The nanobody in these designs covers a surface made mostly of loops, with a short stretch of helix, on a bacterial HIT domain-containing protein. Every structure and binding outcome here is a computational prediction, and none comes from an experiment.

Target sequence: MVCKNRALGHFPVQFMKTLFQKILDGEIPSKIVYKDDVCAAINDINPQAPVHVLLFPVKPIARISEASAEDAQILSHLMLTAPKIAEQCGLKDGFRIVINNGLLAGETVPHLHIHILGGRQLHWPPC

Starting nanobody: EVQLVESGGGVVQPGGSLRLSCVASRITSPPYIMAWYRQTPGNQRDWLATIIKDGITNYADSVKGRFTVSRDNAKNTVYLQMNSLRPEDTALYYCRDEIREYWGQGTLVTVSS

A model of the two together, with the target as the first chain:
Amino acid sequence: MVCKNRALGHFPVQFMKTLFQKILDGEIPSKIVYKDDVCAAINDINPQAPVHVLLFPVKPIARISEASAEDAQILSHLMLTAPKIAEQCGLKDGFRIVINNGLLAGETVPHLHIHILGGRQLHWPPC
Amino acid sequence: EVQLVESGGGVVQPGGSLRLSCVASRITSPPYIMAWYRQTPGNQRDWLATIIKDGITNYADSVKGRFTVSRDNAKNTVYLQMNSLRPEDTALYYCRDEIREYWGQGTLVTVSS
Repeated sequence: MVCKNRALGHFPVQFMKTLFQKILDGEIPSKIVYKDDVCAAINDINPQAPVHVLLFPVKPIARISEASAEDAQILSHLMLTAPKIAEQCGLKDGFRIVINNGLLAGETVPHLHIHILGGRQLHWPPC
Repeated sequence: EVQLVESGGGVVQPGGSLRLSCVASRITSPPYIMAWYRQTPGNQRDWLATIIKDGITNYADSVKGRFTVSRDNAKNTVYLQMNSLRPEDTALYYCRDEIREYWGQGTLVTVSS
């Protein structure tokens, strides 16, 4: 945190919690559909399929391209948890996992998250 | 790209009320998650209240029961009704689009006799 201004209307710059950290802390109301010590999942508020779940690590890794070797166990856990969540949501006939990295990929929340999509025929090509 | 403009701040006596407005522009649909924060000089911005597009809300303990957040999606506007104001509520009040991570410029509330 850097304190830059003392005048009226000039306040210190601070690091903000990510959207998902605010959800975990109860600042933003959300229906948590899965949670363990490493990760959590919520329903997307604007779903793009009958099942649209966001799975994210508790640790605020900004995006997949910024993960390091230190994060390997977290990433492995996310990938193994995603199909368990899909099964809980009844996606026996298929689901899609999407990770958006960067602006051109449609990243809007700078906290790594996996979209789990299913419950209908998903189209190919994927874009 | 979103623009947020707060208004409704002013000077009020302890025990009084104010209603703040936050108008969002340069958008194609109402912001999904909006929040109110406040800040005093030399301190971090404190979260006060959140409202989701469908009207679900949550509040910080310090303002629960005194402040009410609401929204009018047709006007892209979020409101903060502040009742039973105290001198410690004196601050610069901001609204924020939590998904786009965009702040307004703030509106000043002063509670003093």

Residues are numbered sequentially along each chain, not by an antibody scheme. The binder's three variable loops, CDR1 to CDR3, lie over target residues Lys22, Gly26 to Pro29, Ile45, Asn46 and Pro110, while its framework extends to the target's Gln14 and Met16. Each design mutates the template, meaning the best binder so far, initially the starting nanobody.

## Design 1: position 33

If tyrosine is engineered in place of Ile33, the target is predicted to find the binder a looser partner. This CDR1 isoleucine rests against target Ile28, and tyrosine also reaches target Leu19 and Ile45. However, the binder's neighboring Tyr32 loses its packing and hydrogen bond with target Asn46, which may outweigh the gain.

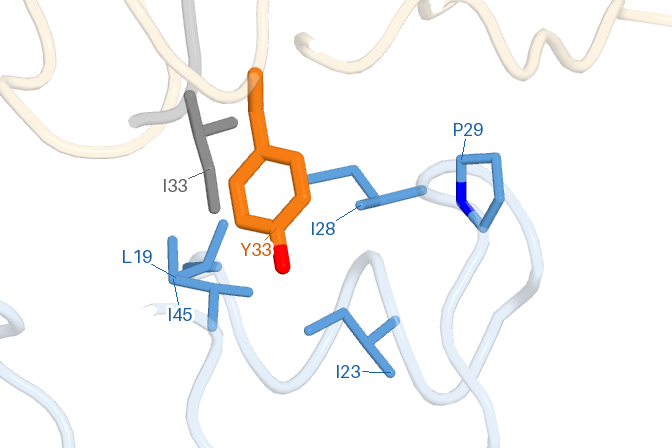
Tyrosine (orange) in place of Ile33 (gray), with target residues including Leu19, Ile28 and Ile45 in blue. Each close-up shows one of several predicted models, with close polar atoms joined by dashes; only those that persist from model to model count as bonds in the text.

## Design 2: position 98

If serine is put in place of Glu98, predicted binding is far poorer. This CDR3 glutamate lies against target Lys22 and Ile28 and forms a salt bridge, a pairing of opposite charges, with the lysine. Short, neutral serine cannot supply that bridge, which may be why the variant cannot be placed reliably on the target.

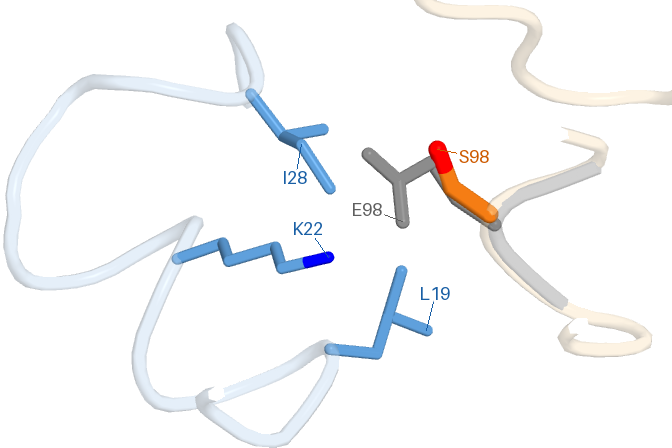
Serine in place of Glu98, overlaid on the template's pose beside target Leu19, Lys22 and Ile28.

## Design 3: positions 32 and 98

With leucine in place of Tyr32 and arginine in place of Glu98, the binder's hold is expected to loosen. No dependable pose emerges. Leucine cannot make tyrosine's hydrogen bond to target Asn46, and arginine would bring positive charge toward target Lys22, but the two effects cannot be separated here.

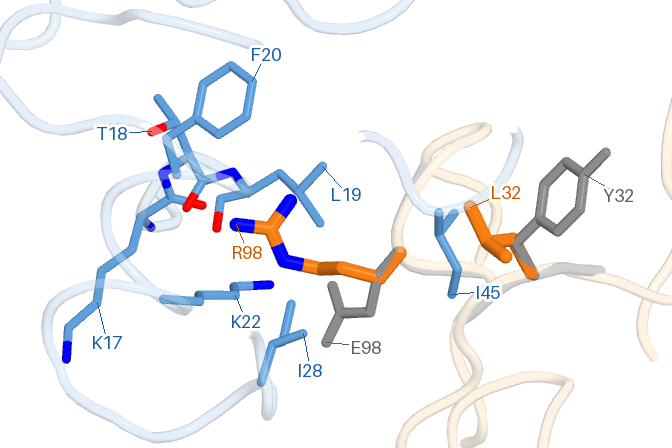
Leucine in place of Tyr32 and arginine in place of Glu98, overlaid on the template's pose near target Leu19, Lys22, Ile28 and Ile45.

## Design 4: position 98

Phenylalanine in place of Glu98 is predicted to render the nanobody a much less potent binder than the template. Its position on the target is uncertain. A ring offers hydrophobic surface but no charge to pair with target Lys22, so bulk seems no substitute for the salt bridge.

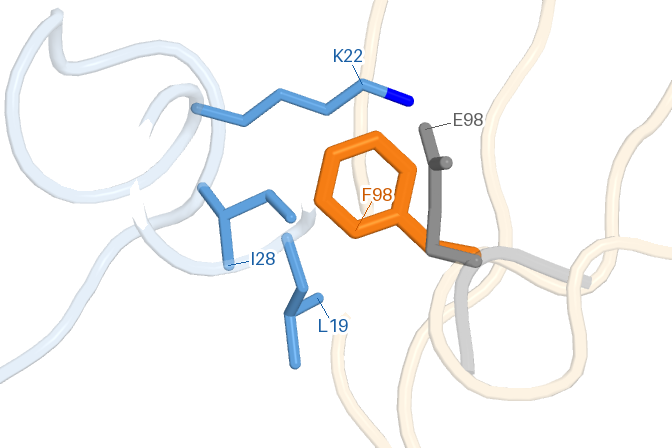
Phenylalanine in place of Glu98, superimposed on the template's pose with target Leu19, Lys22 and Ile28.

## Design 5: position 50

For tryptophan in place of Thr50, binding is expected to fall sharply. This CDR2 threonine hydrogen-bonds to the backbone of target Glu27 and nestles against target Ile28 and Pro29. The variant has no convincing bound arrangement, plausibly because tryptophan is too large to sit so close to the loop.

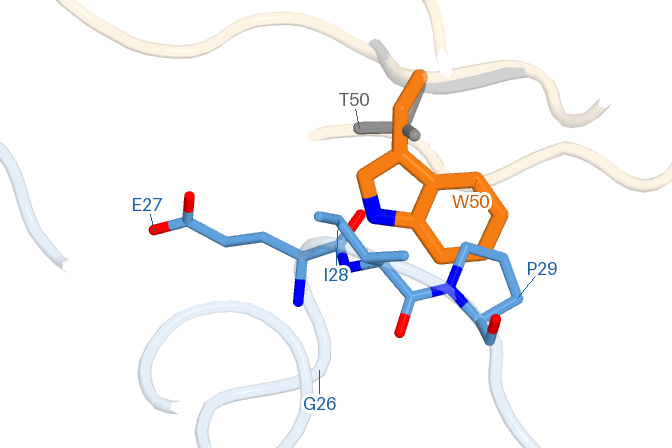
Tryptophan in place of Thr50, overlaid on the template's pose along target Gly26 to Pro29.

## Design 6: positions 32 and 58

Swapped into the template, arginine in place of Tyr32 and phenylalanine in place of Asn58 severely impair computed binding. The old side chains hydrogen-bond to target Asn46 and the backbone of target Gly26, respectively. Phenylalanine has no polar group for that job, but without a trustworthy pose either mutation could be responsible.

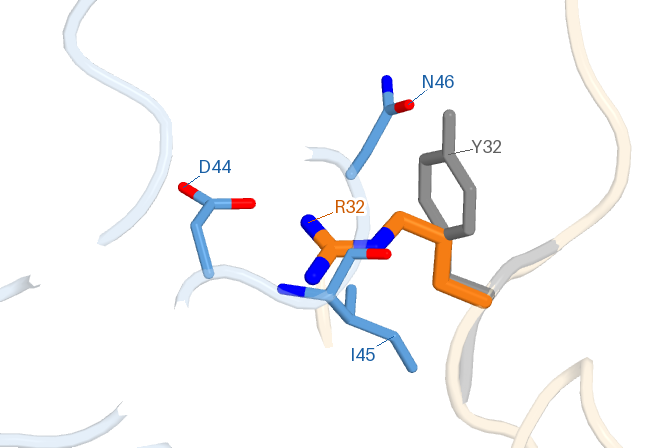
Arginine in place of Tyr32, superimposed on the template's pose near target Asp44, Ile45 and Asn46.

## Design 7: positions 32 and 58

If the binder carries glycine in place of Tyr32 and threonine in place of Asn58, the target is predicted to find it a far tighter partner. Glycine only grazes target Ile45, and threonine keeps the contact with target Pro29 without the bond to Gly26. Meanwhile, the binder's Lys53 settles against target Ile45, hydrogen-bonding to its backbone and to target Asn46. Removing the ring may let the lysine approach, although neither mutation is tested alone. This design becomes the template.

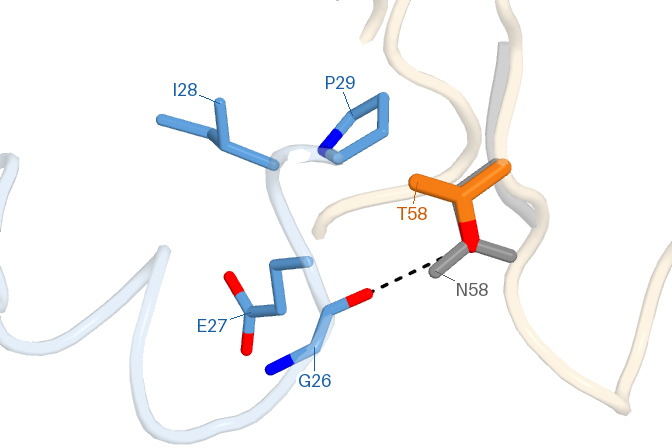
Threonine in place of Asn58, beside target Gly26 to Pro29.

## Design 8: positions 52 and 58

If leucine goes in place of Ile52 and asparagine in place of Thr58, modelled binding is much poorer. Both still meet target Pro29, leucine adds target Ile45, and asparagine bonds to the backbone of target Gly26. Yet binder Lys53 loses its packing and backbone bond with target Ile45, perhaps the more valuable interactions.

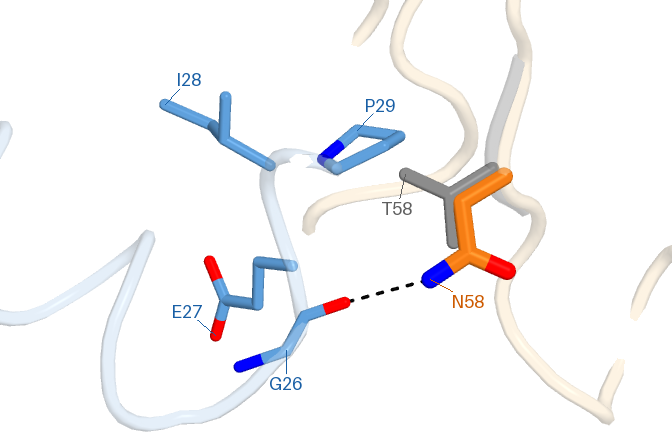
Asparagine in place of Thr58, beside target Gly26 to Pro29.

## Design 9: position 101

With tyrosine present in place of Glu101, the binder's hold is expected to loosen greatly. This CDR3 position stays against target Pro110 and gains a hydrogen bond to the backbone of target Leu19. However, framework residues Gln44 and Arg45 lose their respective packing and backbone bond with target Gln14, suggesting that the ring shifts the binder.

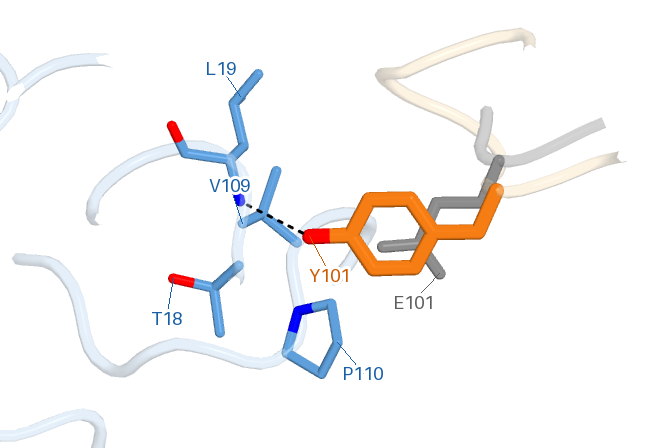
Tyrosine in place of Glu101, with target Thr18, Leu19, Val109 and Pro110.

## Design 10: position 33

Threonine in place of Ile33 is predicted to leave the nanobody far less potent at binding. The smaller, more polar residue still touches target Ile28, but binder Lys53 loses its bond to the backbone of target Ile45. Isoleucine's hydrophobic bulk may help seat this part of the interface.

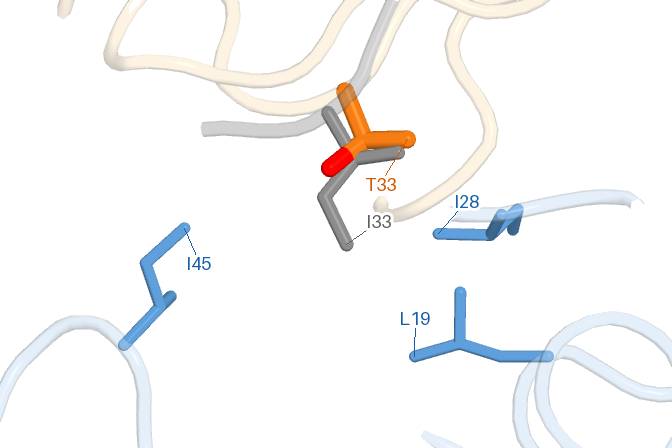
Threonine in place of Ile33, near target Leu19, Ile28 and Ile45.

## Design 11: position 52

For asparagine in place of Ile52, the prediction is a steep fall in binding. Isoleucine lies against the nonpolar ring of target Pro29, which probably offers a polar amide little in return for shedding water. The new contacts are unknown because the pose is unreliable.

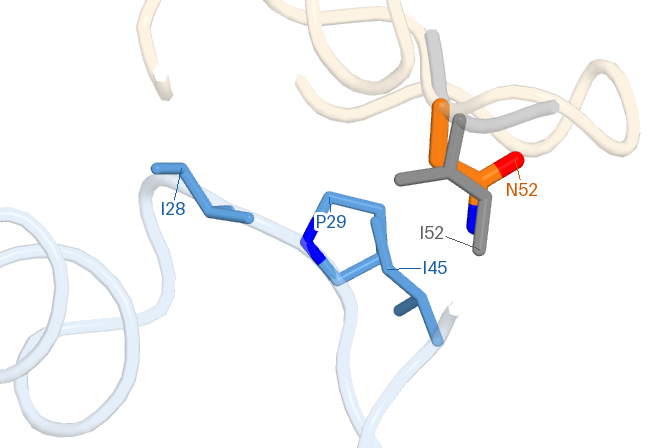
Asparagine in place of Ile52, near target Ile28, Pro29 and Ile45.

## Design 12: position 53

Introduced into the template, valine in place of Lys53 impairs predicted binding. This CDR2 lysine both packs and hydrogen-bonds at target Ile45, with another bond to target Asn46. Valine makes no lasting contact with the target, presumably because it lacks lysine's reach and amino group.

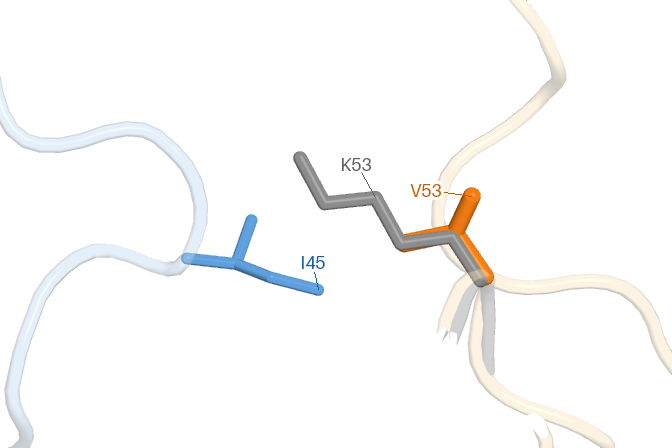
Valine in place of Lys53 near target Ile45, with the template overlaid on the new pose.

## Design 13: position 32

If leucine is built in place of Gly32, the target is expected to find the binder a tighter partner. Glycine hardly reaches target Ile45, whereas leucine packs against it. That hydrophobic contact apparently outweighs the loss of the bond between binder Lys53 and target Asn46. This design becomes the template, carrying Leu32 and Thr58 forward.

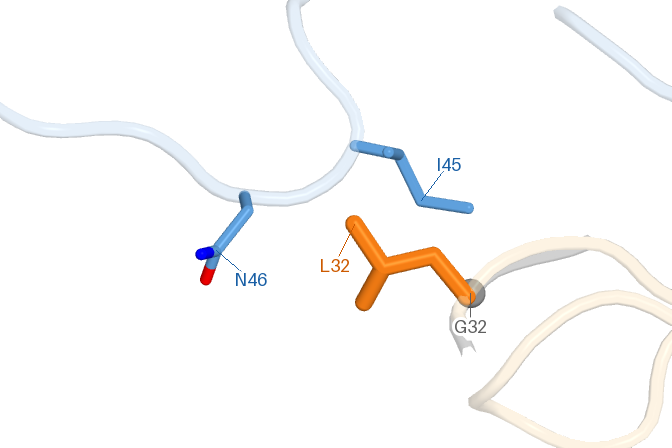
Leucine in place of Gly32, beside target Ile45 and Asn46.

## Design 14: positions 50 and 99

If valine is put in place of Thr50 and methionine in place of Ile99, computed binding is far poorer. Lacking a hydroxyl, valine loses the backbone bond to target Glu27, and it also leaves target Pro29. Methionine trades faint contacts with target Leu19 and Thr108 for packing against Val109. Binder Ile33 gains target Leu19, but binder Thr58 disengages from target Gly26 and Pro29. A weakened grip on that loop is a plausible cause, though neither mutation is isolated.

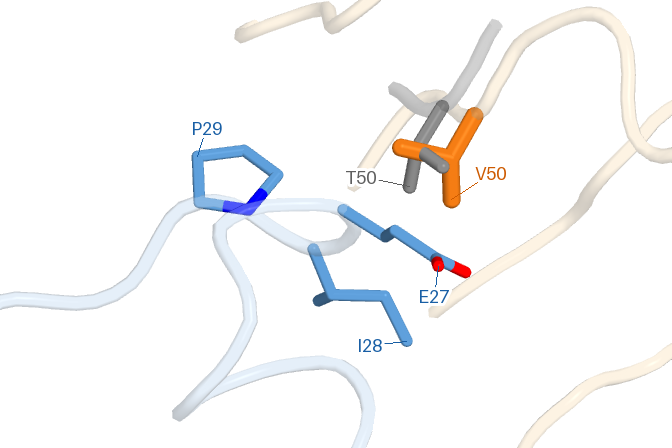
Valine in place of Thr50, beside target Glu27, Ile28 and Pro29.

## Design 15: position 33

With leucine in place of Ile33, the binder's hold is predicted to loosen markedly. In this template isoleucine touches both Ile28 and Ile45 of the target, while the variant finds no well-defined pose. The two side chains are isomers, so the position of the branch seems to matter.

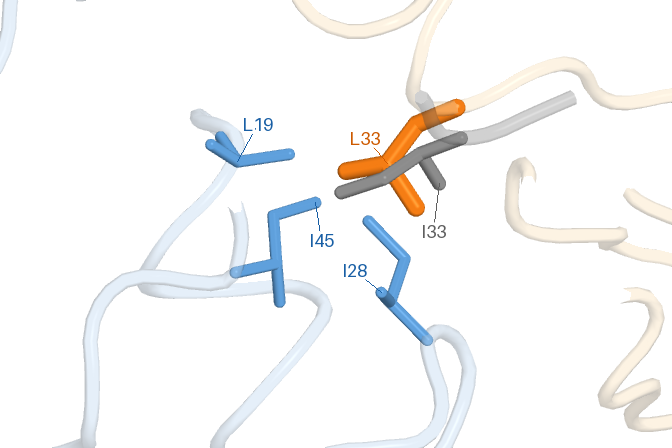
Leucine in place of Ile33, near target Leu19, Ile28 and Ile45.

## Design 16: positions 33 and 57

Tyrosine in place of Ile33 and methionine in place of Thr57 are expected to make the nanobody a less potent binder. Tyrosine again adds target Leu19, and position 57 still only brushes target Pro29. Binder Lys53 regains its bond to target Asn46, while binder Thr58 exchanges packing for a backbone bond at target Glu27. These contacts do not explain the decline.

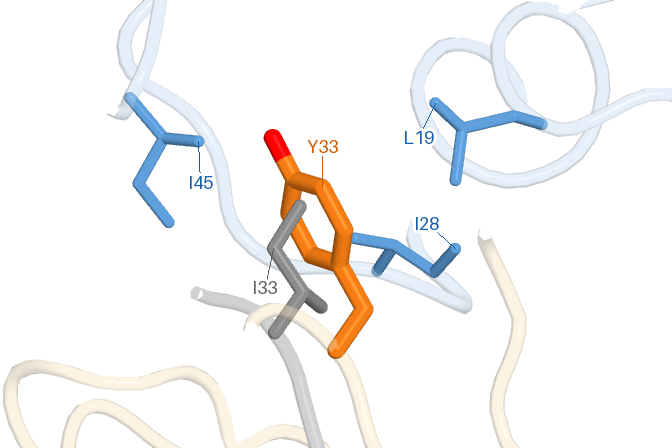
Tyrosine in place of Ile33, with target Leu19, Ile28 and Ile45.

## Design 17: position 53

For leucine in place of Lys53, binding is expected to drop steeply. The packing and backbone bond at target Ile45 disappear, and leucine finds no consistent partner. As with valine, a purely hydrophobic side chain seems unable to replace a long hydrogen-bond donor.

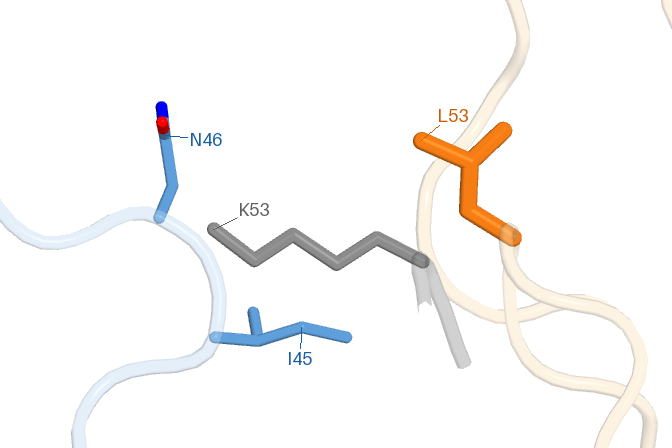
Leucine in place of Lys53, near target Ile45 and Asn46.

## Design 18: positions 52 and 57

Swapped into the template, lysine in place of Ile52 and serine in place of Thr57 greatly impair modelled binding. Lysine adds a backbone bond at target Pro29 but gives up target Ile45, while serine remains peripheral. Binder Lys53 also lets go of target Ile45, and binder Thr58 loses its bond to target Gly26. One new bond probably cannot repay those losses.

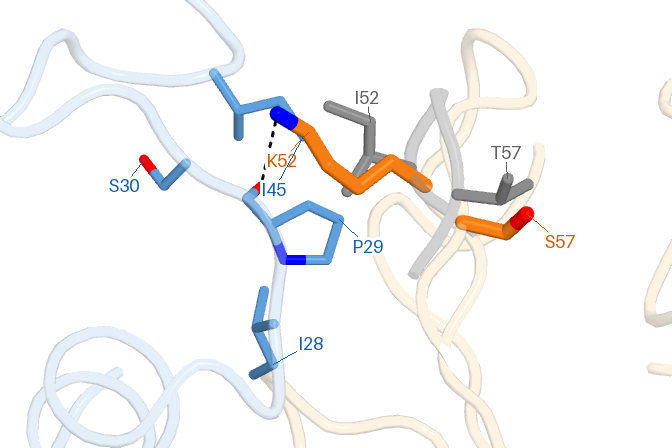
Lysine in place of Ile52 and serine in place of Thr57, with target Ile28, Pro29, Ser30 and Ile45.

## Design 19: positions 96 and 101

If the binder has lysine in place of Arg96 and isoleucine in place of Glu101, the target is predicted to find it a much looser partner. Position 96 keeps a positive charge near target Lys22, and isoleucine scarcely reaches target Pro110. Binder Tyr37 loses target Met16, while binder Thr58 moves its backbone bond from target Gly26 to Glu27 and stops packing there. The pair appears to sacrifice packing without relieving repulsion.

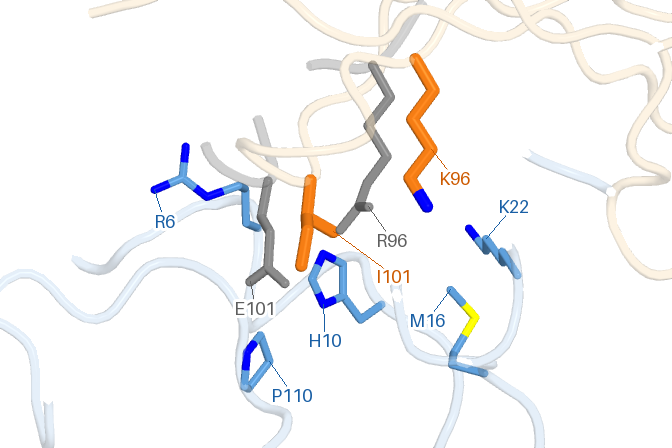
Lysine in place of Arg96 and isoleucine in place of Glu101, with target residues including Met16, Lys22 and Pro110.

## The best design and what the target favors

Design 13 is the best overall. With leucine in place of Tyr32 and threonine in place of Asn58, it is predicted to bind far better than the starting nanobody, through a confidently modelled interface.

Final sequence: EVQLVESGGGVVQPGGSLRLSCVASRITSPPLIMAWYRQTPGNQRDWLATIIKDGITTYADSVKGRFTVSRDNAKNTVYLQMNSLRPEDTALYYCRDEIREYWGQGTLVTVSS

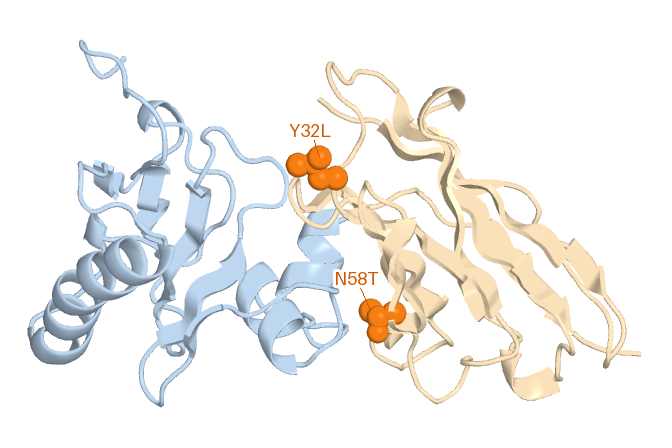
The final complex, with the target pale blue, the binder pale orange and its mutated Leu32 and Thr58 as orange spheres.

The predictions favor an aliphatic cover over the target's Ile28, Pro29 and Ile45, supplied by binder Leu32, Ile33 and Ile52. Around it they favor hydrogen bonds to the target's backbone: small polar Thr50 and Thr58 meet target Glu27 and Gly26, and long Lys53 reaches target Ile45. Target Lys22 is best matched by the binder's acidic Glu98. The favored design also keeps binder Glu101 against target Pro110, framework Tyr37 and Trp103 against target Met16, and framework Gln44 and Arg45 at target Gln14.

In the binder, the predictions argue against removing the acid at 98, reshaping Ile33, or placing bulk at 50, polar residues at 52 or hydrophobic ones at 53. They also discourage adding a contact at the expense of existing ones, especially the bond from binder Lys53 to the backbone of target Ile45.